# Fitting a nanobody to the helices of a bacterial integrase

The surface this nanobody covered on its target, a bacterial integrase, was formed mainly by two helical stretches. One presented a leucine and a valine among acidic side chains, while the other offered proline, valine and isoleucine beside small polar residues. The structures and binding effects described here came from prediction, so they are plausible estimates and were never measured.

Target sequence: MIDHESQFLDFIVHRGVGSKDVVASSPVSYISYLNSVAKLIGRDITPALLRNESDVLKIARCISGKRKPKTIQNYCTAMRQYADMVAAKGL

Starting nanobody: QVQLQESGGGLVQAGGSLRLSCAASGSITIFNGNGWYRQAPGKQRELVAVIVREKIVYADSVKGRFTISRDNAKNTVYLQMDSLRPEDTAVYYCNAKNVDDPDDFYWGQGTQVTVSS

The predicted pose of the binder on its target:
Amino acid sequence: MIDHESQFLDFIVHRGVGSKDVVASSPVSYISYLNSVAKLIGRDITPALLRNESDVLKIARCISGKRKPKTIQNYCTAMRQYADMVAAKGL
Amino acid sequence: QVQLQESGGGLVQAGGSLRLSCAASGSITIFNGNGWYRQAPGKQRELVAVIVREKIVYADSVKGRFTISRDNAKNTVYLQMDSLRPEDTAVYYCNAKNVDDPDDFYWGQGTQVTVSS
């Protein structure tokens, strides 16, 4: 489960799916990636879980080897967007 | 074979309206994540509108003119396009995704919308 899912959807759409995020051009994919991360780690996606880049990298290391490297990259892109929202909104 | 089929495209004068439909066929549904996208010649595909569960978000360029909706009973997603402009000319694509599952992601083939001045 993703805390603040609706707010996150607004956030990523309003940023415009950026040219730097070539792989994740669809908002529904970002939601799906975060749900996949939550399942892999057995925890909900929350502001406390994803505060900053350091938290993103920690989770990426925990799930390394459980998915192909490209899939892990896609998950990290989604997690960074969530962390950016947490920081921008003071969550 | 899983397919999404767009329909309702065509040629329309500026200021006019069109309603696009995106119907899932076979043994699948439209799920809980749906989007409309468009691609004009020589440009990158861009988001038009998205529904995730019950939340709807529009791109700024179409807000107030386009309305996305979903009819689960008919297994169909719609895009009502009003006050059309020549810059809305593009191939329109729909997609469907179960946002709770990594595997169910489908795209339609596209339908041409041409808005003449």

Residues are numbered sequentially along each chain, without an antibody scheme. At the start, the binder's CDR2 loop lay along the target helix running from Glu5 to His14, and CDR3 met the stretch from Val28 to Asn35. Each mutant carried replacements in the binder and was compared with its parent, the best design up to that point.

## CDR2 and the helix around target Leu9

Changing glycine 33 to asparagine, arginine 53 to proline and valine 57 to alanine would, by prediction, result in a large loss of binding. In the parent, Arg53 formed a salt bridge with target Glu5, Val57 rested against target Leu9, Asp10 and Val13, and Gly33 grazed target Val28. The mutant could not be placed reliably. Losing both a charge pair and some nonpolar surface may explain why.

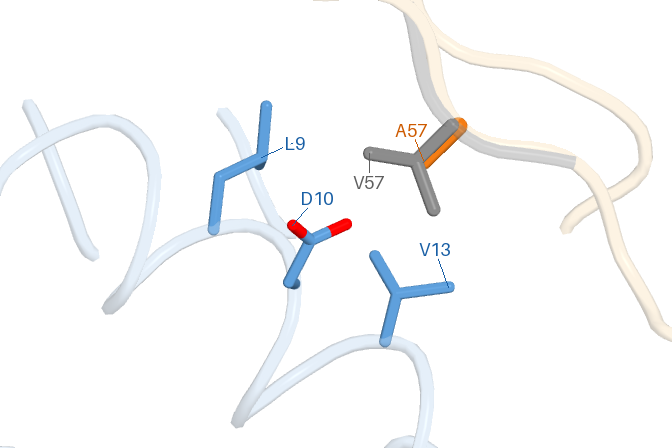
Valine 57 to alanine, overlaid on the parent's pose, with the old side chain gray, the new one orange, and target Leu9, Asp10 and Val13 blue. Throughout, dashed lines are the polar contacts of just the one model drawn; the text follows the consensus of the predictions, so the two can differ.

The modelled interaction of a mutant with valine 52 to alanine, lysine 55 to threonine and valine 99 to leucine lost strength against the parent. Thr55 and Leu99 kept their predecessors' contacts, and binder Pro102 gained one with target Tyr33. The shorter Ala52 still touched target Leu9 but no longer reached Ile31, one possible contribution to the loss.

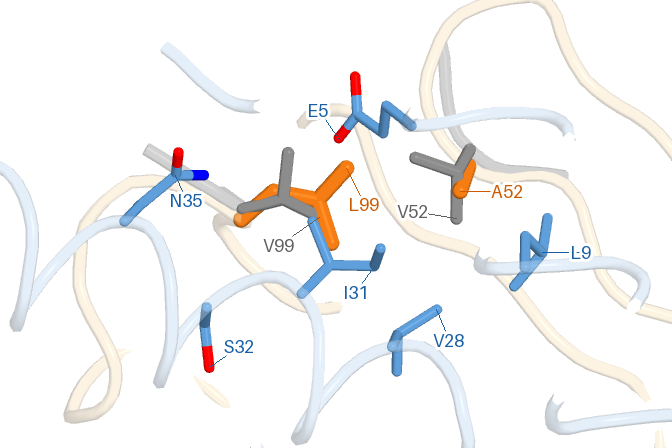
Valine 99 to leucine and valine 52 to alanine, near target Leu9, Val28, Ile31 and Asn35.

Carrying arginine 53 to lysine and valine 57 to tyrosine, the binder was predicted to bind far worse than the parent. No dependable pose emerged. Lysine kept the positive charge that had paired with target Glu5, though with different geometry, and tyrosine may have been too bulky for valine's place on the helix.

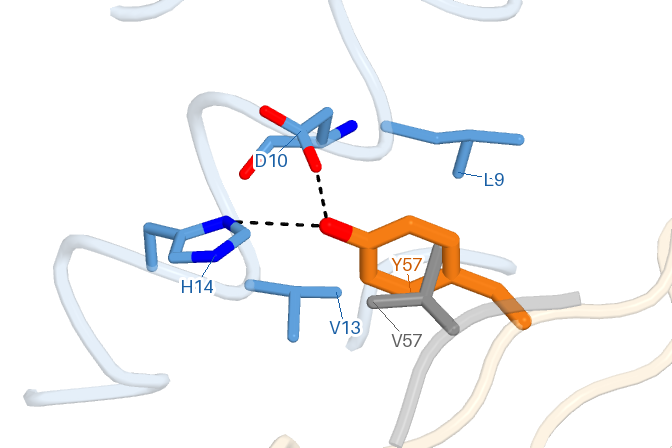
Valine 57 to tyrosine, beside target Leu9, Asp10, Val13 and His14.

When introduced together, glycine 33 to aspartate and tyrosine 58 to glycine severely impaired computed binding. The original residues had only brushed target Val28 and Val13, respectively, and the mutant's position was uncertain, so contacts explained little. Removing one glycine and adding another might have altered the loops' shapes.

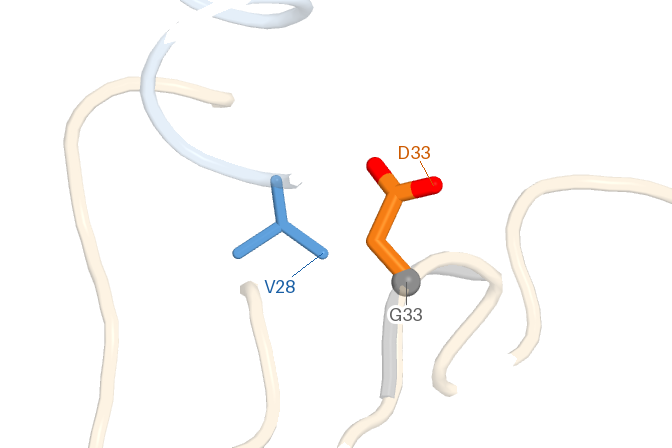
Glycine 33 to aspartate, overlaid on the parent's pose near target Val28.

The expected consequence of lysine 55 to tyrosine, valine 57 to lysine and lysine 97 to tyrosine was greatly weakened binding. Lys55 had lain against target Ser6 and Leu9, and Lys97 against target Val28 and Ser32. The mutant gave no trustworthy complex. A charge at position 57, next to the target's nonpolar Leu9 and Val13, was one plausible problem, and the two new rings were another.

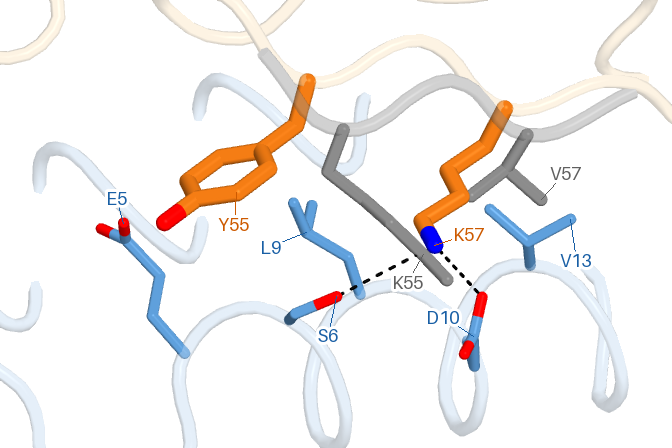
Valine 57 to lysine and lysine 55 to tyrosine, facing target Ser6, Leu9, Asp10 and Val13.

## Contacts across both helices

For valine 99 to leucine alone, the computation gave weaker binding. Leucine preserved the packing against target Val28 and Ile31 and the backbone hydrogen bond to Asn35, and binder Phe105 gained contact with Val28. However, binder Asp100 lost its hydrogen bond to target Asn35, while Arg53 and Val57 lost packing against target Glu5 and Asp10, respectively. The longer side chain may have shifted how the binder sat.

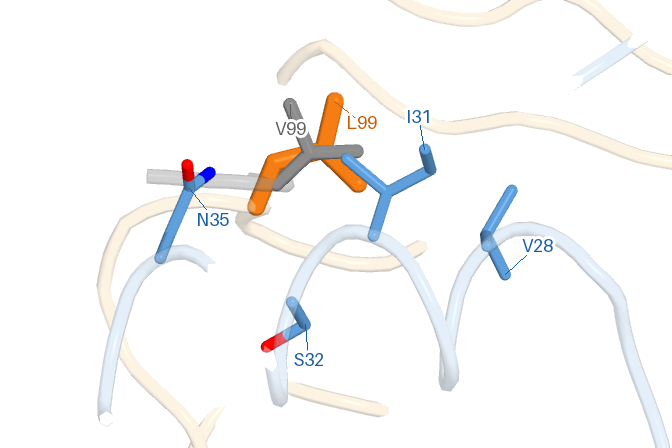
Valine 99 to leucine, with target Val28, Ile31, Ser32 and Asn35.

Were the binder to take on arginine 53 to aspartate and tyrosine 58 to phenylalanine, the predicted result would be a steep loss of binding. Aspartate put a negative charge where arginine had paired with target Glu5, which suggested repulsion. With no reliable pose, and with the Tyr58 hydroxyl removed too, that remained an inference.

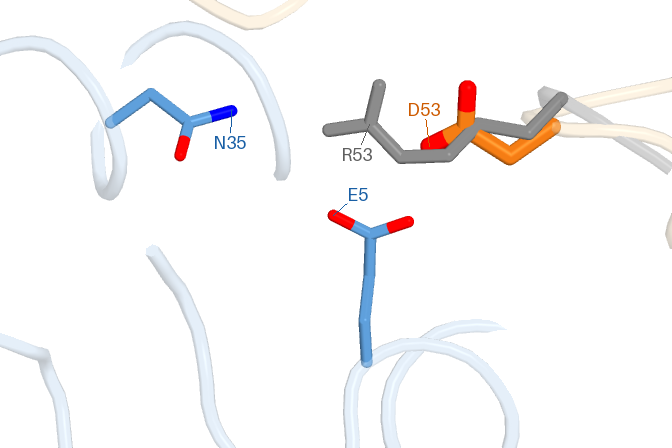
Arginine 53 to aspartate, overlaid on the parent's pose with target Glu5 and Asn35.

With lysine 55 to threonine on its own, the modelled interaction gained strength, and this mutant became the parent. Threonine kept the packing against target Ser6 and Leu9 and added a hydrogen bond to Ser6, while binder Phe105 picked up target Val28. A short hydroxyl-bearing side chain probably suited the nearby serine better than a long, flexible lysine. That bond had been absent when Thr55 came with Ala52 and Leu99.

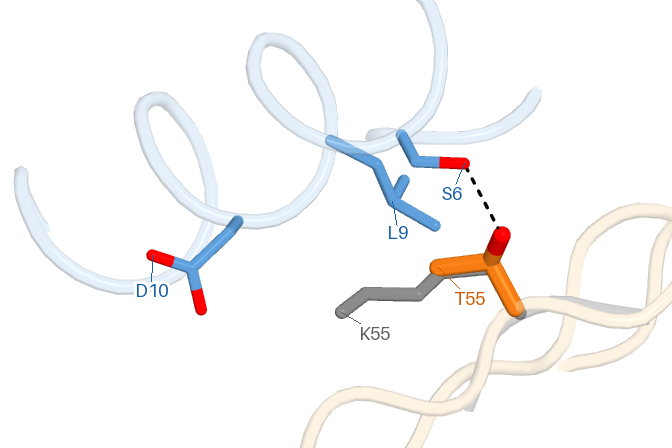
Lysine 55 to threonine, next to target Ser6, Leu9 and Asp10.

Carrying valine 99 to leucine on top of Thr55, the binder was expected to bind far worse than its new parent. Leucine again held valine's contacts, and again binder Asp100 lost its hydrogen bond to target Asn35. A backbone hydrogen bond between binder Asp101 and target Ser32 also disappeared, suggesting that the cost fell on leucine's neighbours in the loop.

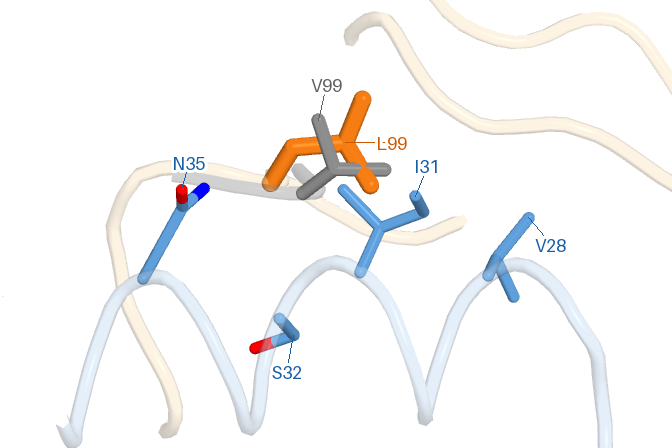
Valine 99 to leucine, shown among target Val28, Ile31, Ser32 and Asn35.

Introducing valine 52 to methionine, valine 57 to phenylalanine and tyrosine 58 to asparagine badly impaired predicted binding. Met52 reached beyond target Leu9 to Glu5 and Ile31, Phe57 kept valine's partners, and CDR3 gained some packing. But target His14 lost its hydrogen bonds with binder residue 58 and Asp60, and binder Arg53 and Thr55 lost packing against target Glu5 and Leu9. The larger side chains may have pushed CDR2 out of register.

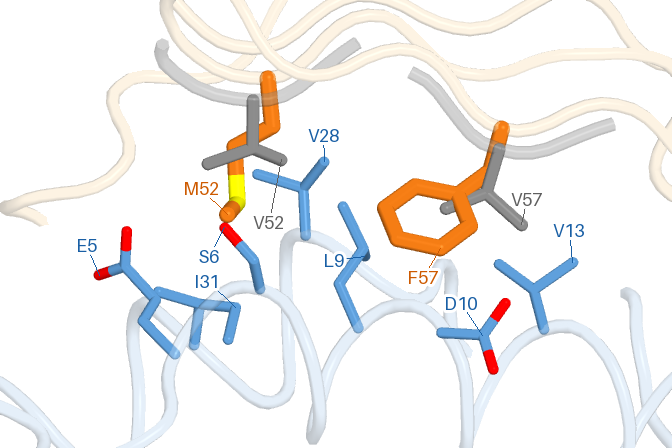
Valine 57 to phenylalanine and valine 52 to methionine, with target Glu5, Leu9, Asp10, Val13 and Ile31.

## CDR3 and the surface around target Val28

The computed consequence of lysine 97 to glycine, asparagine 98 to aspartate and aspartate 100 to tyrosine was strengthened binding, and all three were carried forward. Gly97 only skimmed target Val28, where lysine had packed, and Asp98 came lightly against target Ser32. Tyr100 leaned on target Asn35, giving up aspartate's hydrogen bonds to Asn35 and Lys39.

Farther along, binder Pro102 settled against target Ser32 and Tyr33, and Phe105 reached target Ser26, although binder Val50, Arg53 and Asp101 lost contacts. The loop seemed to have found a better overall fit, for which no single replacement could be credited.

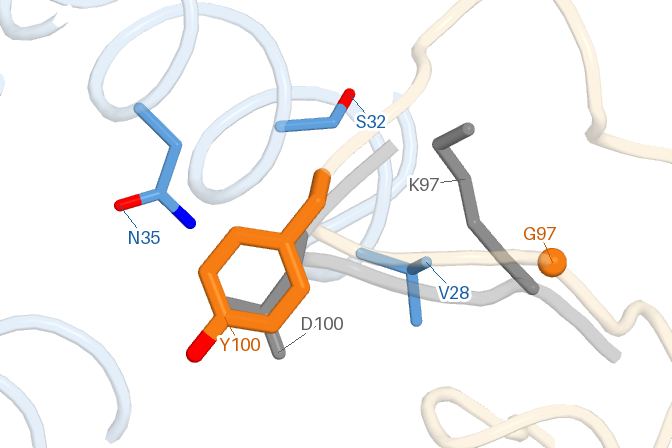
Aspartate 100 to tyrosine and lysine 97 to glycine, opposite target Val28, Ser32 and Asn35.

For asparagine 34 to phenylalanine with tyrosine 58 to valine, the calculation gave much weaker binding. Position 34 stayed in marginal contact with target Val28, and Val58 lost tyrosine's light touch on target Val13 and His14. Such small contact changes did not explain so large a drop.

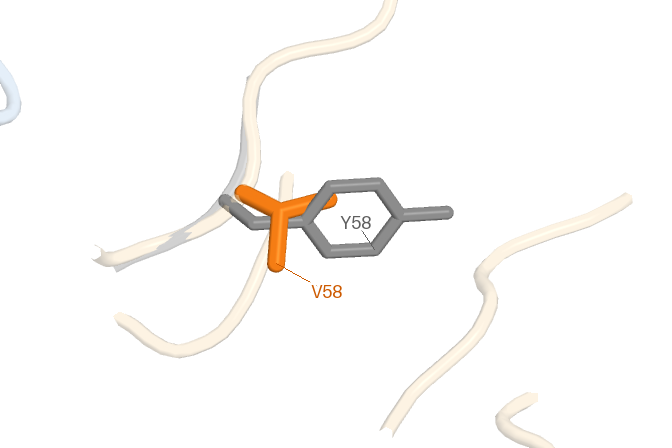
Tyrosine 58 to valine, with no target residue near enough to draw.

Were the binder to adopt phenylalanine 105 to leucine, the expected result would be little change in binding. Leucine kept the contact with target Val28 and gave up the one with Ser26, so a nonpolar side chain without a ring appeared sufficient. The parent retained Phe105.

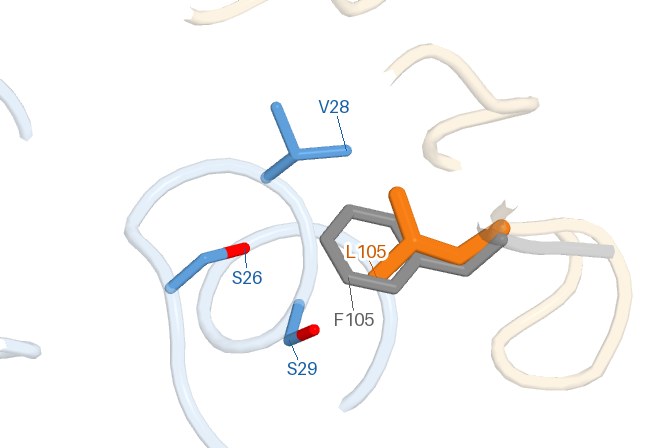
Phenylalanine 105 to leucine, near target Ser26, Val28 and Ser29.

The predicted interaction of the valine 99 to threonine mutant roughly kept the parent's strength, and the replacement was not adopted. Threonine preserved the packing against target Ile31 and the backbone hydrogen bond to Asn35. Its branched shape, much like valine's, probably let it fit despite the polar hydroxyl.

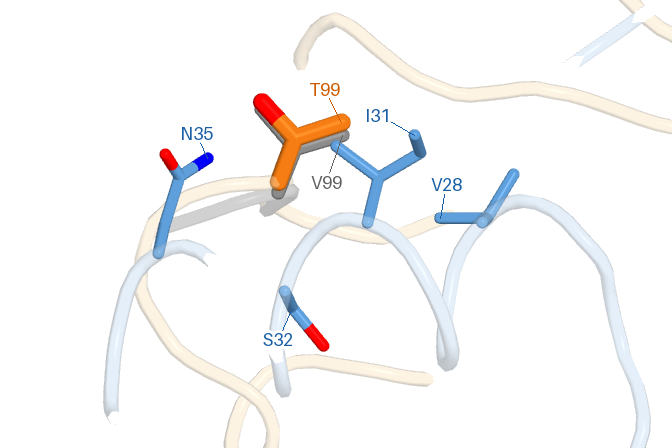
Valine 99 to threonine, with target Val28, Ile31, Ser32 and Asn35.

Carrying proline 102 to arginine, the binder was computed to bind far worse than the parent. Proline had nestled against target Ser32 and Tyr33. Arginine instead stretched to target Ser36 and Arg67 and hydrogen-bonded to Tyr75, while binder Phe105 shifted from target Ser26 toward Ser29 and Ser32. Bringing two positive charges together, and losing proline's rigidity, likely outweighed the new bond.

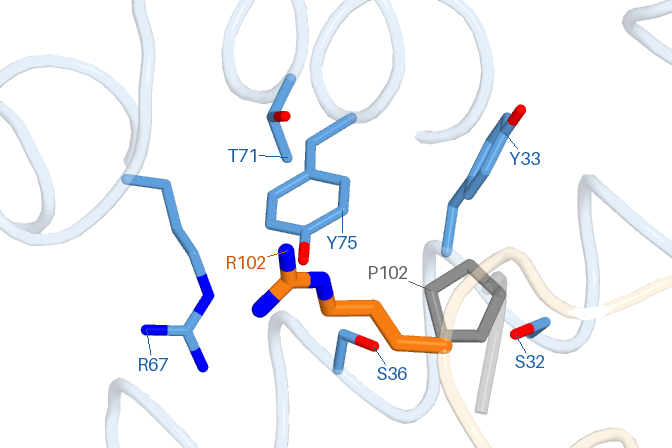
Proline 102 to arginine, among target Ser32, Tyr33, Ser36, Arg67 and Tyr75.

## CDR1 and the patch from target Pro27 to Ile31

When introduced together, asparagine 34 to tryptophan and valine 99 to leucine improved predicted binding, and both passed into the parent. Trp34, like asparagine, scarcely met target Val28, and Leu99 kept valine's contacts with target Ile31 and Asn35. Binder Arg53 regained its packing against target Glu5, but contacts otherwise offered little explanation.

Leucine alone had twice cost the hydrogen bond made by binder Asp100, and with Tyr100 in place that bond was no longer there to lose. The altered loop may have accommodated leucine, or tryptophan may have supplied the gain.

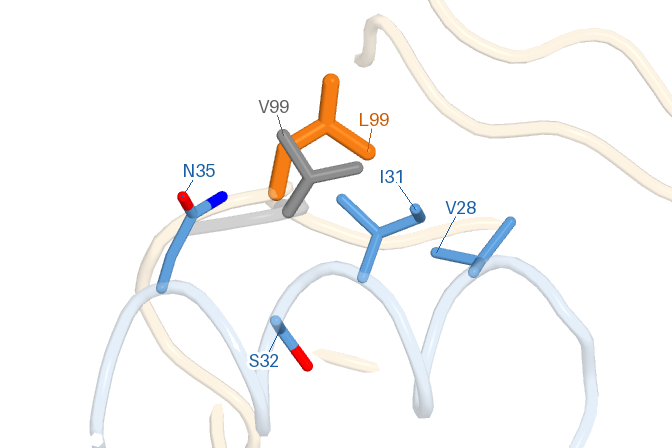
Valine 99 to leucine, beside target Val28, Ile31, Ser32 and Asn35.

The modelled consequence of isoleucine 28 to aspartate was essentially preserved binding. Neither side chain at this CDR1 position made lasting contact with the target, which probably explained why such different chemistry was tolerated. The parent stayed as it was.

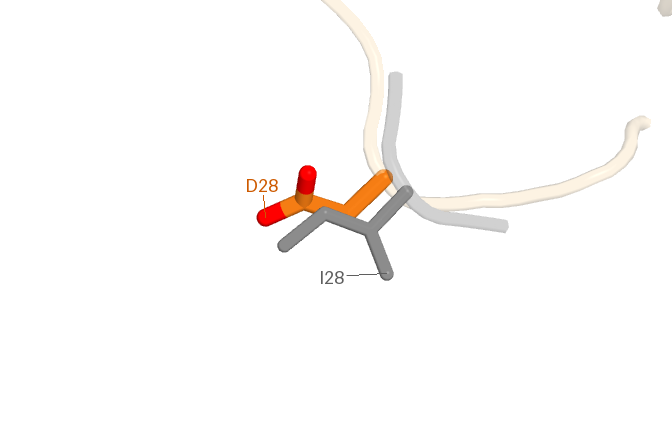
Binder isoleucine 28 to aspartate, with no target residue within drawing range.

For valine 50 to tryptophan with phenylalanine 105 to leucine, the prediction was far weaker binding. Val50 had sat against target Pro27, and Phe105 against target Ser26 and Val28, but the mutant found no convincing placement. Because Leu105 had been tolerated in an earlier parent, crowding by the large tryptophan was the likelier cause.

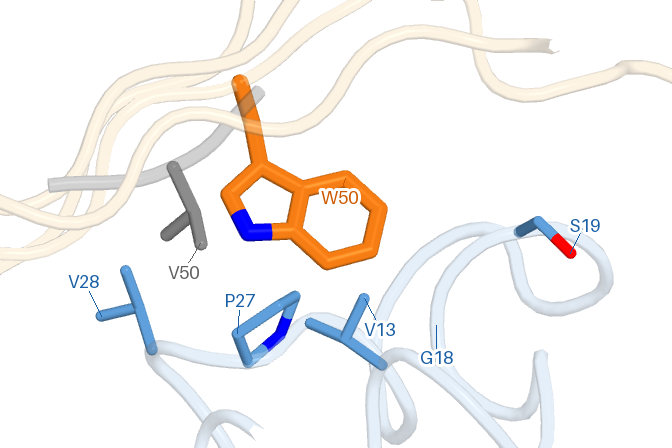
Valine 50 to tryptophan, with target Val13, Gly18, Ser19, Pro27 and Val28.

## The whole interface

The best design combined Trp34, Thr55, Gly97, Asp98, Leu99 and Tyr100. It was predicted to bind far better than the starting nanobody, with a confidently modelled interface.

Final nanobody: QVQLQESGGGLVQAGGSLRLSCAASGSITIFNGWGWYRQAPGKQRELVAVIVRETIVYADSVKGRFTISRDNAKNTVYLQMDSLRPEDTAVYYCNAGDLYDPDDFYWGQGTQVTVSS

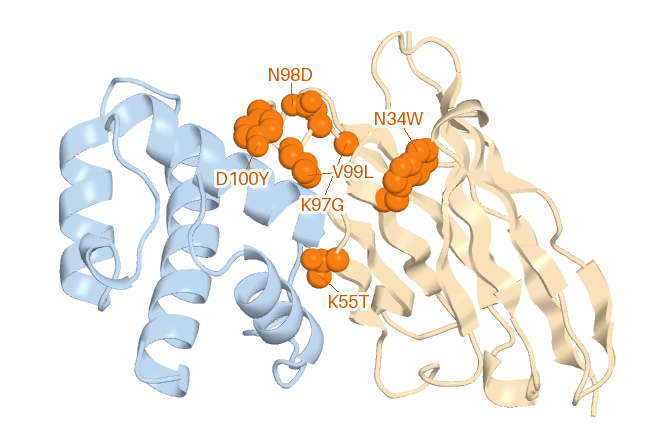
The final complex, with the target pale blue, the binder pale orange and the side chains that differ from the start as orange spheres.

Along the target's first helix, the predictions favored compact side chains: valines at binder positions 52 and 57 around target Leu9, and threonine at 55 to hydrogen-bond with target Ser6. Polar contacts flanked them, with binder Arg53 pairing with target Glu5, and binder Tyr58 and Asp60 bonding to target His14. Binder Tyr37, Leu47 and Val50 covered target Val13, Ser26 and Pro27.

On the second helix, they favored a CDR3 with Gly97, Asp98 and Tyr100 as a set, the tyrosine lying against target Asn35. That loop placed proline at 102 against target Ser32 and Tyr33, and phenylalanine or leucine at 105 against target Val28. Position 99 suited a modest branched side chain facing target Ile31, with leucine favored only alongside Trp34 and the altered loop.

The predictions disfavored mutants that added bulk at binder positions 50 or 57, shrank Val52 or Val57, or replaced Gly33, Arg53 or Tyr58, although those replacements were only seen in combinations. The clearest individual changes to avoid were leucine at 99 next to the original Asp100, and arginine at 102, within reach of the target's Arg67.